The starting design was a 63-residue minibinder against a nuclear transport factor 2 family protein from Pedobacter.

Target sequence: MTPNEQLINKFYTAFAHSDFKTMQESYADDAIFNDPVFGNLNADQVRAMWQMLISRGKDLKIEFGQIEQQDEEKVTAIWKASYLFTATGKKVINNVKSSFEIKEGKITNQTDEFDFKKWAKQAFGFGGWLLGGTRNFKEKVGEQARKNLMGFMKKISQP

Starting binder: MYEFKGNYRAFLKSALKDLPEEQQEMVKKMGREIKNGENPEKYAKYSDETKESIIDFGELLLE

A model of the two together, with the target as the first chain:
């Protein structure tokens, strides 16, 4: 494994063991992140997001693999999150492809890709089938996710 | 990995209201027919869970 692949292996190993502090420490202070639900996040926001998801997750299981350096600064990996979506009581299995840019042993850019419609069908059942392909629904889910994240960040910043 | 926190019912109603009006009317009609036992063969392919959801969605659109 290259040093950059070792960093990403450590990152997902930490995720699988609910170690959000190791995940948070993997990011440069100017890191950027993007996924289909949360959209664009800065370093403080992505650090808080992993803490929130681990802290609030129900029956969360993380599996990962195919950690591959693509060029000098780029690493890709695949991972799978299995969990209970508590709003509906439905099990979700979400397959994600992550692309990382790494400089000086820190993540500077991360893009996560997954099939939002497939996720929505699992999480919301019939509602996900009916609504999951619409742009407006994806935008509403993202707005709620970011609102939840901002509320979480306020809570953990209060002693 | 998204965890939903908040008023799920209000969120769902807002999302349903963004559907084209024709689809909103379709969901309201389907929910009413299923609840009242109208045209049962039309809905025989749906599970009980799906039928309950359609009824609930139709009712949310009428609130």
């Amino acid at each position: 494994m290259t040093p950059n692949e070792q960093l990403i292996n450590k990152f997902y190993t930490a995720f699988a063991h609910s170690d959000f502090k190791t995940m948070q420490e993997s990011y440069a202070d100017d890191a950027i992140f993007n996924d289909p639900v949360f959209g664009n996040l800065n370093a403080d926001q992505v650090r808080a997001m992993w803490q929130m998801l681990i802290s609030r997750g129900k029956d969360l299981k993380i599996e990962f693999g195919q950690i591959e350096q693509q060029d000098e600064e780029k690493v890709t990996a695949i991972w799978k999150a299995s969990y209970l979506f508590t709003a509906t009581g439905k099990k979700v299995i979400n397959n994600v492809k992550s692309s990382f840019e790494i400089k000086e042993g820190k993540i500077t850019n991360q893009t996560d890709e997954f099939d939002f419609k497939k996720w929505a069908k699992q999480a919301f059942g019939f509602g996900g089938w009916l609504l999951g392909g619409t742009r407006n629904f994806k935008e509403k889910v993202g707005e709620q996710a970011r609102k939840n994240l901002m509320g979480f960040m306020k809570k953990i910043s209060q002693p | 990995m998204y965890e939903f926190k908040g008023n799920y019912r209000a969120f769902l109603k807002s999302a349903l209201k963004d559907l084209p009006e024709e689809q909103q009317e379709m969901v309201k009609k389907m929910g009413r027919e299923i609840k009242n036992g109208e045209n049962p063969e039309k809905y025989a392919k749906y599970s009980d869970e799906t039928k309950e959801s359609i009824i609930d969605f139709g009712e949310l659109l009428l609130e």

All structures and rankings here are computed predictions, and none comes from an experiment.

The binder's N-terminal loop lay among the target's Phe15, Tyr83, Phe85 and Trp119. Its first helix rested against target Phe124, Phe137 and Lys140, while its fourth covered target Phe126. Each mutant was made from and compared with the template, the best design up to that point.

## Mutant 1: Y8V

Y8V shortened binder Tyr8, which lay against target Ala87, Thr88 and Phe124. The mutant ranked about level with the template and was not kept. Valine reached only Ala87, but binder Leu12 now met target Phe124, perhaps compensating for the missing ring.

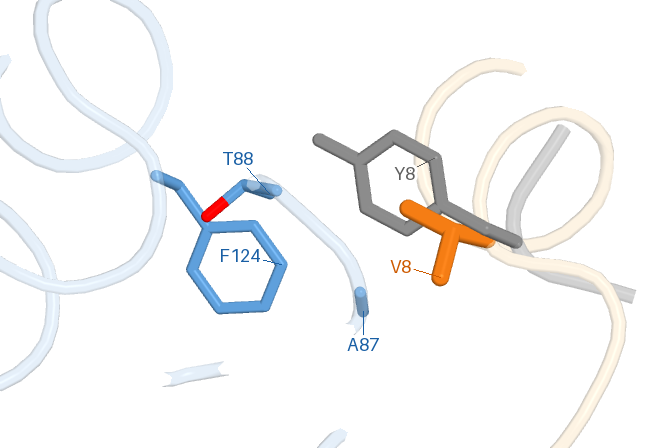
Y8V beside target Ala87, Thr88 and Phe124, with the old side chain gray, the new one orange and target residues blue. Throughout, dashed lines are the polar contacts of just the one model drawn; the discussion ignores those that don't recur across predictions.

## Mutant 2: L16F and D18S

Binder Leu16 touched target Leu131, and binder Asp18 formed a salt bridge with target Lys140. Changing both left the ranking about the same and the template in place. Phenylalanine spread over target Gly127, Leu130 and Leu131, while serine only grazed Asn136. Added packing may have offset the lost charge pair.

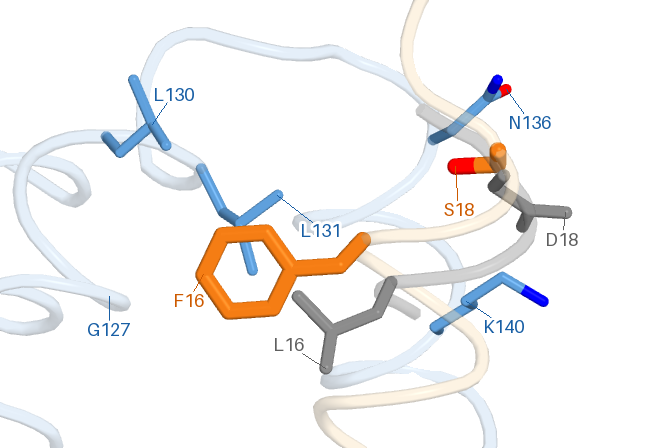
L16F and D18S with target Gly127, Leu130, Leu131, Asn136 and Lys140.

## Mutant 3: F11K and D18S

F11K replaced a ring nestled among target Phe124, Phe137, Lys140 and Val141, and D18S again removed the partner of Lys140. This pair ranked lower. No reliable pose emerged, so there were no contacts to interpret. As D18S had been tolerated alongside L16F, the likelier cause was putting a charge on a largely hydrophobic patch.

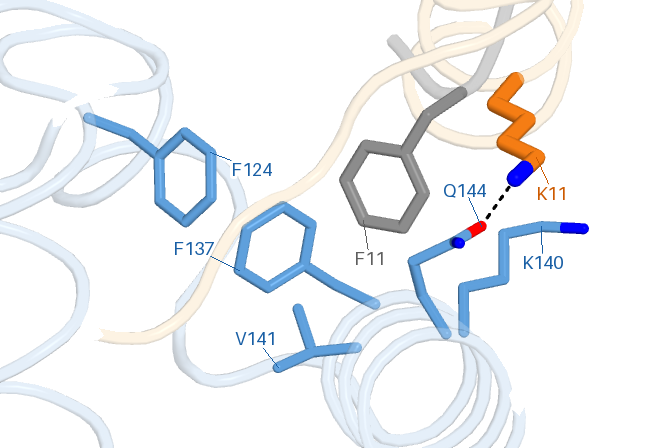
F11K with target Phe124, Phe137, Lys140 and Val141.

## Mutant 4: Y2F and E49M

Binder Tyr2 contacted target Phe85, Trp119 and Ala145, with a backbone hydrogen bond to Tyr83. Binder Glu49 paired with target Lys90. The ranking hardly moved, and neither change was kept. Phenylalanine retained Phe85 and Trp119, while methionine only brushed Lys90, suggesting that this salt bridge was dispensable.

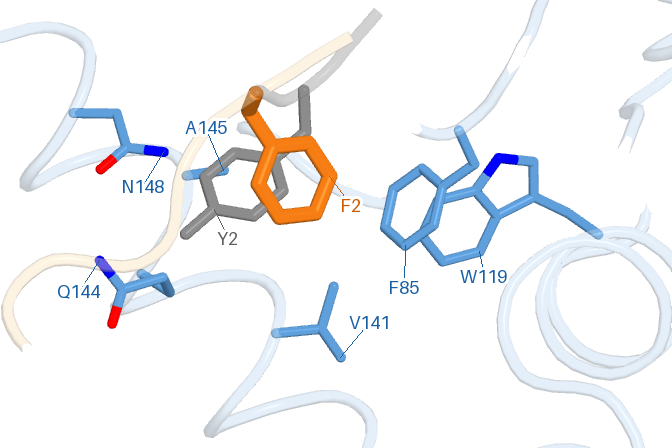
Y2F near target Phe85, Trp119 and Ala145, with the old binder overlaid on the new pose.

## Mutant 5: M1A and F57M

Binder Met1 reached target Phe15, Leu53, Trp79 and Tyr83, and binder Phe57 covered target Phe126, Gly127 and Leu130. The mutant ranked roughly even with the template, which stayed. Alanine kept only Tyr83, and the new methionine kept Phe126 and Gly127. The contacts did not explain why losing this much packing was tolerated.

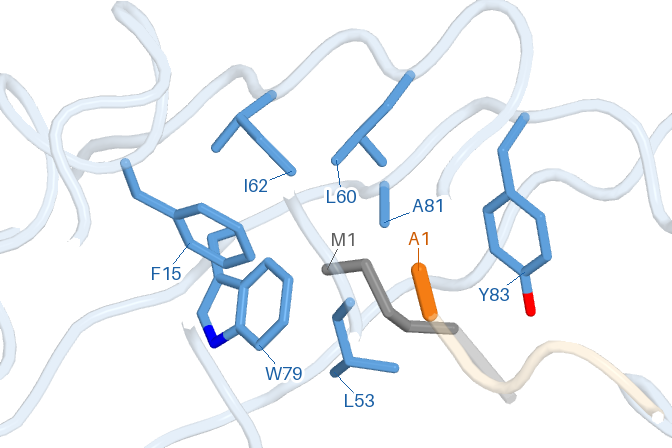
M1A with target Phe15, Leu53, Trp79 and Tyr83.

## Mutant 6: E3N and F57H

Binder Glu3 leaned on target Arg56 and bonded through its backbone to target Asn148. Binder Phe57 lay over target Phe126, Gly127 and Leu130. Together the changes ranked far higher, and both entered the template.

Asparagine hydrogen-bonded to the backbone of target Leu84 and Thr86 and to the Thr86 side chain, while touching Phe85. Histidine stayed on Phe126 and bonded to the Gly127 backbone. Binder Tyr2 also gained target Phe38 and a hydrogen bond to Asn148. Pairing with the target's backbone probably helped, though neither change was tested alone.

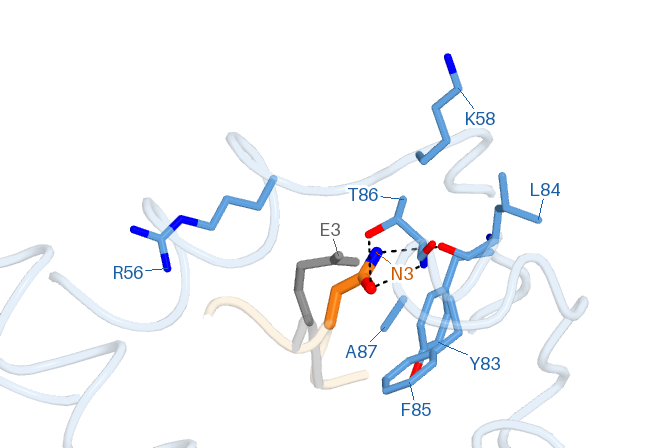
E3N with target Arg56, Leu84, Phe85 and Thr86.

## Mutant 7: Y8F and F11L

Binder Tyr8 touched target Ala87, Thr88 and Phe124, while binder Phe11 spanned target Phe124, Phe137, Lys140, Val141 and Gln144. The double mutant ranked far lower. The new phenylalanine traded Thr88 for target Phe85, leucine missed Phe124 and Gln144, and binder Tyr2 lost its bond to target Asn148. Leucine may have underfilled the site, but the missing hydroxyl could also have mattered.

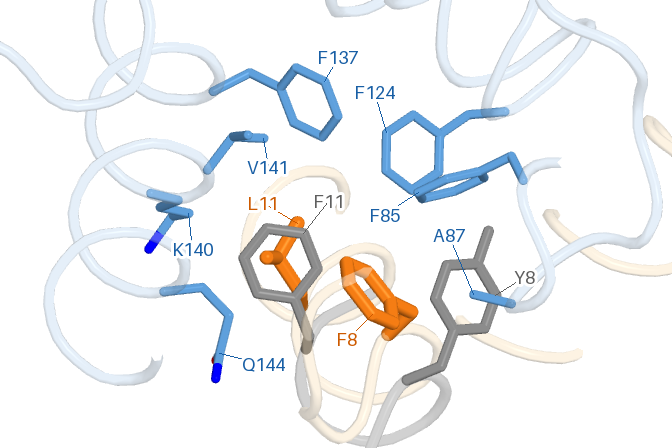
Y8F and F11L with target Phe85, Ala87, Phe124, Phe137 and Val141.

## Mutant 8: K5S and L12M

Binder Lys5 sat against the likewise positive target Arg56, its backbone bonded to target Asn148. Binder Leu12 scarcely reached target Leu131. The mutant ranked higher and became the template. The serine's backbone bonded to target Gln144 and Asn148, and methionine settled against target Phe124 and Phe137. Less repulsion, better hydrophobic packing or both could account for the gain.

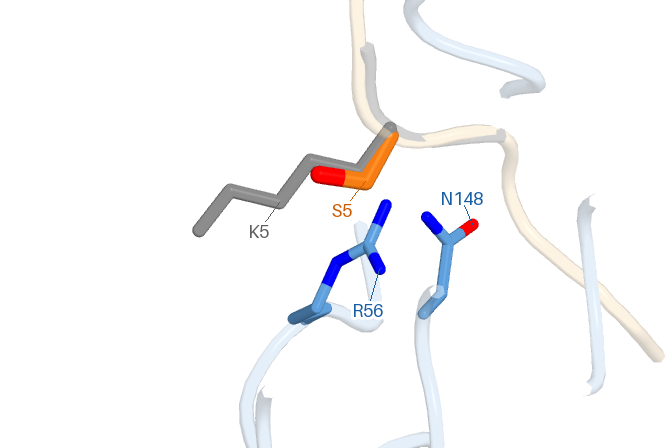
K5S with target Arg56 and Asn148.

## Mutant 9: N3Q and L16Q

Binder Asn3 bonded to target Leu84 and Thr86 and rested on Tyr83 and Phe85, while binder Leu16 skimmed target Leu130 and Leu131. With glutamine at both positions, the design ranked lower. Binder Gln3 kept the hydrogen bonds but left both rings, and binder Gln16 lay on Leu130. The longer amide may have strained the N-terminal loop, since binder Tyr2 lost its backbone bond to Tyr83, but L16Q could share the blame.

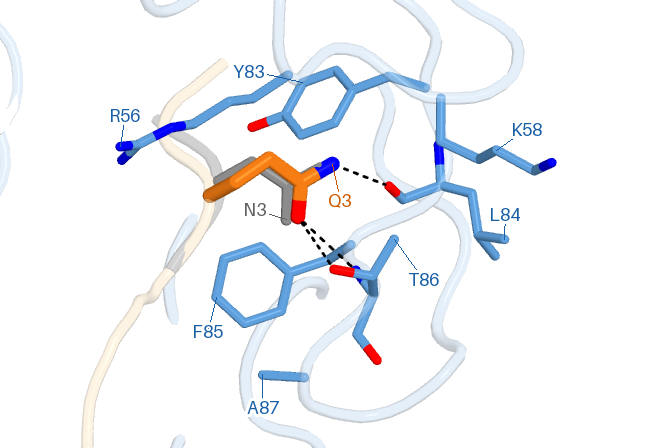
N3Q with target Tyr83, Leu84, Phe85 and Thr86.

## Mutant 10: N3F and S5N

These changes replaced binder Asn3, bonded to target Leu84 and Thr86, and binder Ser5, whose backbone held target Gln144 and Asn148. A lower ranking followed. Phenylalanine turned toward target Leu53, Arg56, Gly57 and Tyr83, and binder Asn5 kept only the Asn148 bond. The new packing apparently could not replace the lost hydrogen bonds.

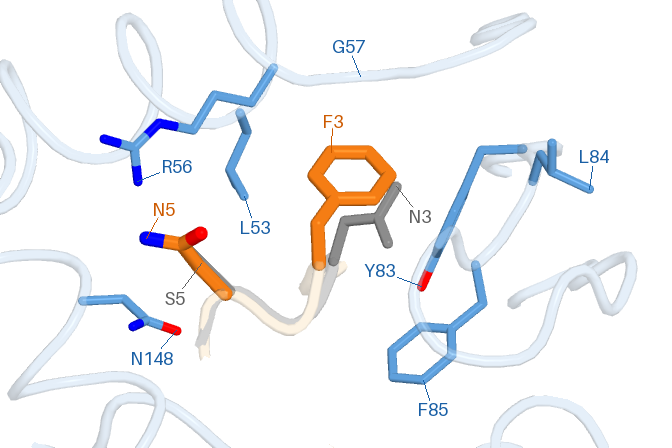
N3F and S5N with target Leu53, Arg56, Tyr83 and Asn148.

## Mutant 11: Y2D and N3F

Binder Tyr2 filled a pocket lined by target Val37, Phe38, Trp119, Val141, Ala145 and Asn148, while binder Asn3 bonded to target Leu84 and Thr86. The mutant ranked lower than the template. The two positions roughly swapped roles, with phenylalanine entering the pocket and aspartate bonding to Thr86. This arrangement restored only part of the hydrogen bonding, a plausible reason for the drop.

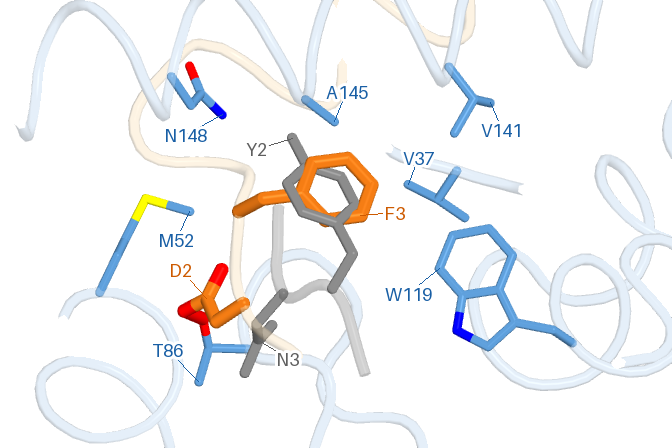
Y2D and N3F with target Val37, Thr86, Trp119, Val141 and Ala145.

## Mutant 12: Y8F and F11Q

Binder Tyr8 met target Ala87, Thr88 and Phe124, and binder Phe11 met target Phe137, Lys140, Val141 and Gln144. This combination ranked far lower. The new phenylalanine again exchanged Thr88 for target Phe85, and glutamine offered only a hydrogen bond to Gln144. Uncovering the hydrophobic patch probably hurt, though the share due to Y8F remained unknown.

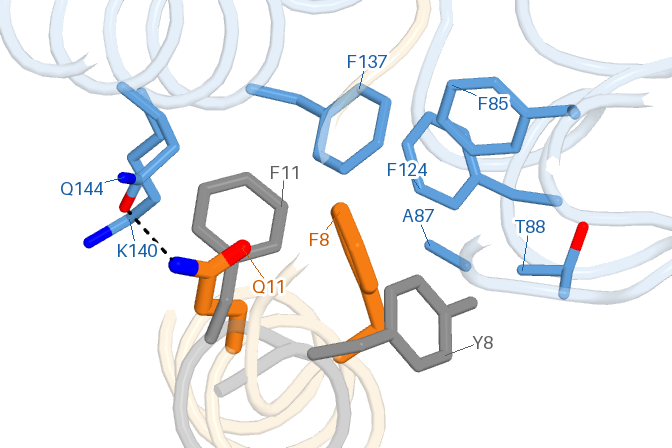
Y8F and F11Q with target Phe85, Thr88, Phe124, Phe137 and Gln144.

## Mutant 13: M1I and A15F

Binder Met1 extended among target Phe15, Leu53, Leu60, Ala81 and Tyr83, and binder Ala15 fitted against target Phe137. Replacing them sent the ranking far lower. Isoleucine gained target Trp79 but missed target Phe15 and Leu60. The new ring contacted target Leu131, Asn136, Phe137 and Lys140, while binder Ser14 lost its bond to Lys140. Branching in the pocket or extra bulk under the helix may have disturbed the fit.

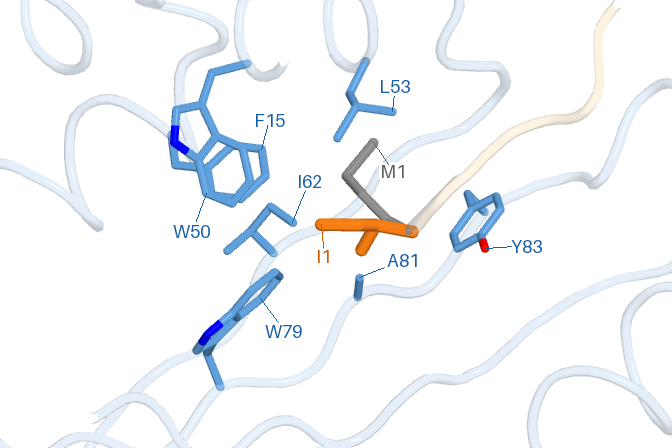
M1I with target Phe15, Leu53, Trp79, Ala81 and Tyr83.

## Mutant 14: F11M and L19F

Binder Phe11 rested on target Phe137, Lys140, Val141 and Gln144, and binder Leu19 on target Leu130 and Leu131. The result ranked far lower. Methionine traded Gln144 for target Phe124, the new phenylalanine kept leucine's partners, and binder Ser5 lost its bond to Gln144. These modest shifts did not explain so large a fall, although it was consistent with a preference for a ring at binder position 11.

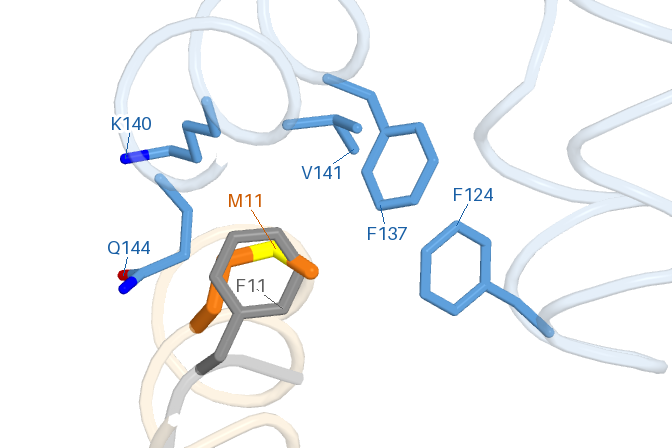
F11M with target Phe124, Phe137, Lys140, Val141 and Gln144.

## Mutant 15: S53E

Binder Ser53, in the fourth helix, hydrogen-bonded to the backbone of target Phe126. This single change ranked higher and was carried forward. Glutamate preserved that bond, lay against Phe126 and formed a salt bridge with target Lys90. Either its greater reach or its charge could have helped.

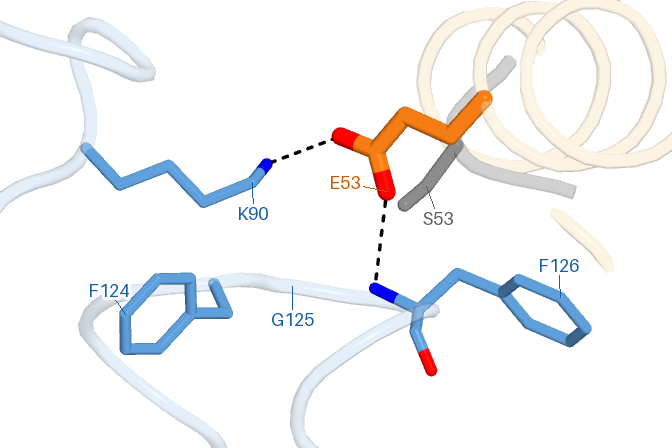
S53E with target Lys90, Phe124, Gly125 and Phe126.

## Mutant 16: E53Q

E53Q removed the charge from binder Glu53, which engaged target Lys90 and Phe126. The ranking was essentially unchanged, so glutamate stayed. Glutamine lost the salt bridge but remained against Phe126 and bonded to the backbone of target Phe124 and Phe126. Length and hydrogen bonding therefore seemed more important than charge, unless the added bond made up for the bridge.

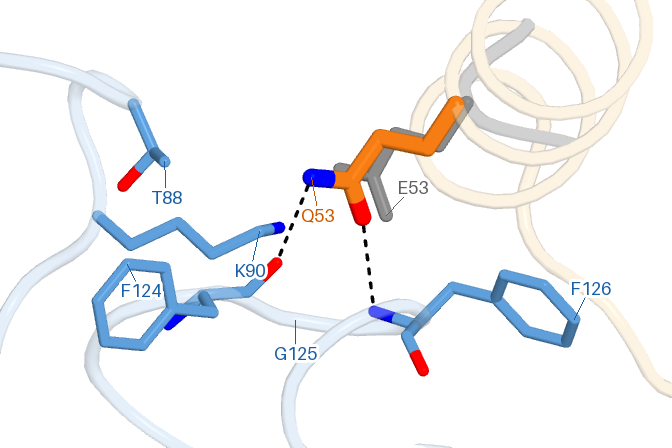
E53Q with target Lys90, Phe124, Gly125 and Phe126.

## The final design and the target's preferences

Mutant 15 was the best overall. It carried E3N, K5S, L12M, S53E and F57H, ranked far higher than the start and had a confidently predicted interface.

Final binder: MYNFSGNYRAFMKSALKDLPEEQQEMVKKMGREIKNGENPEKYAKYSDETKEEIIDHGELLLE

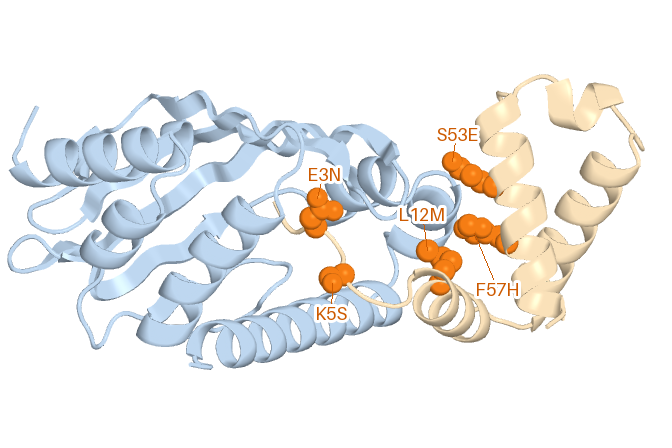
The final complex, with the target pale blue, the binder pale orange and side chains that differ from the start as orange spheres.

The predictions favored an N-terminal loop combining pocket filling with hydrogen bonds. Binder position 2 suited an aromatic ring near target Trp119, position 3 a short amide facing target Leu84 and Thr86, and position 5 a small neutral residue near target Arg56. Methionine filled the pocket at binder position 1, although alanine was tolerated in the starting design.

Along the binder's first helix, the models favored Phe11 and Met12 over the hydrophobic patch around target Phe124 and Phe137. On the fourth, they favored glutamate or glutamine at position 53 against target Phe126, with binder His57 alongside.

The predictions argued against replacing binder Phe11, enlarging Asn3, or putting an acid at position 2 or a positive charge at position 5. Y8F and the pairing of M1I with A15F also appeared only in much lower-ranked mutants. Apart from position 53, these preferences came from paired changes, so each residue's own contribution to predicted binding remained an inference.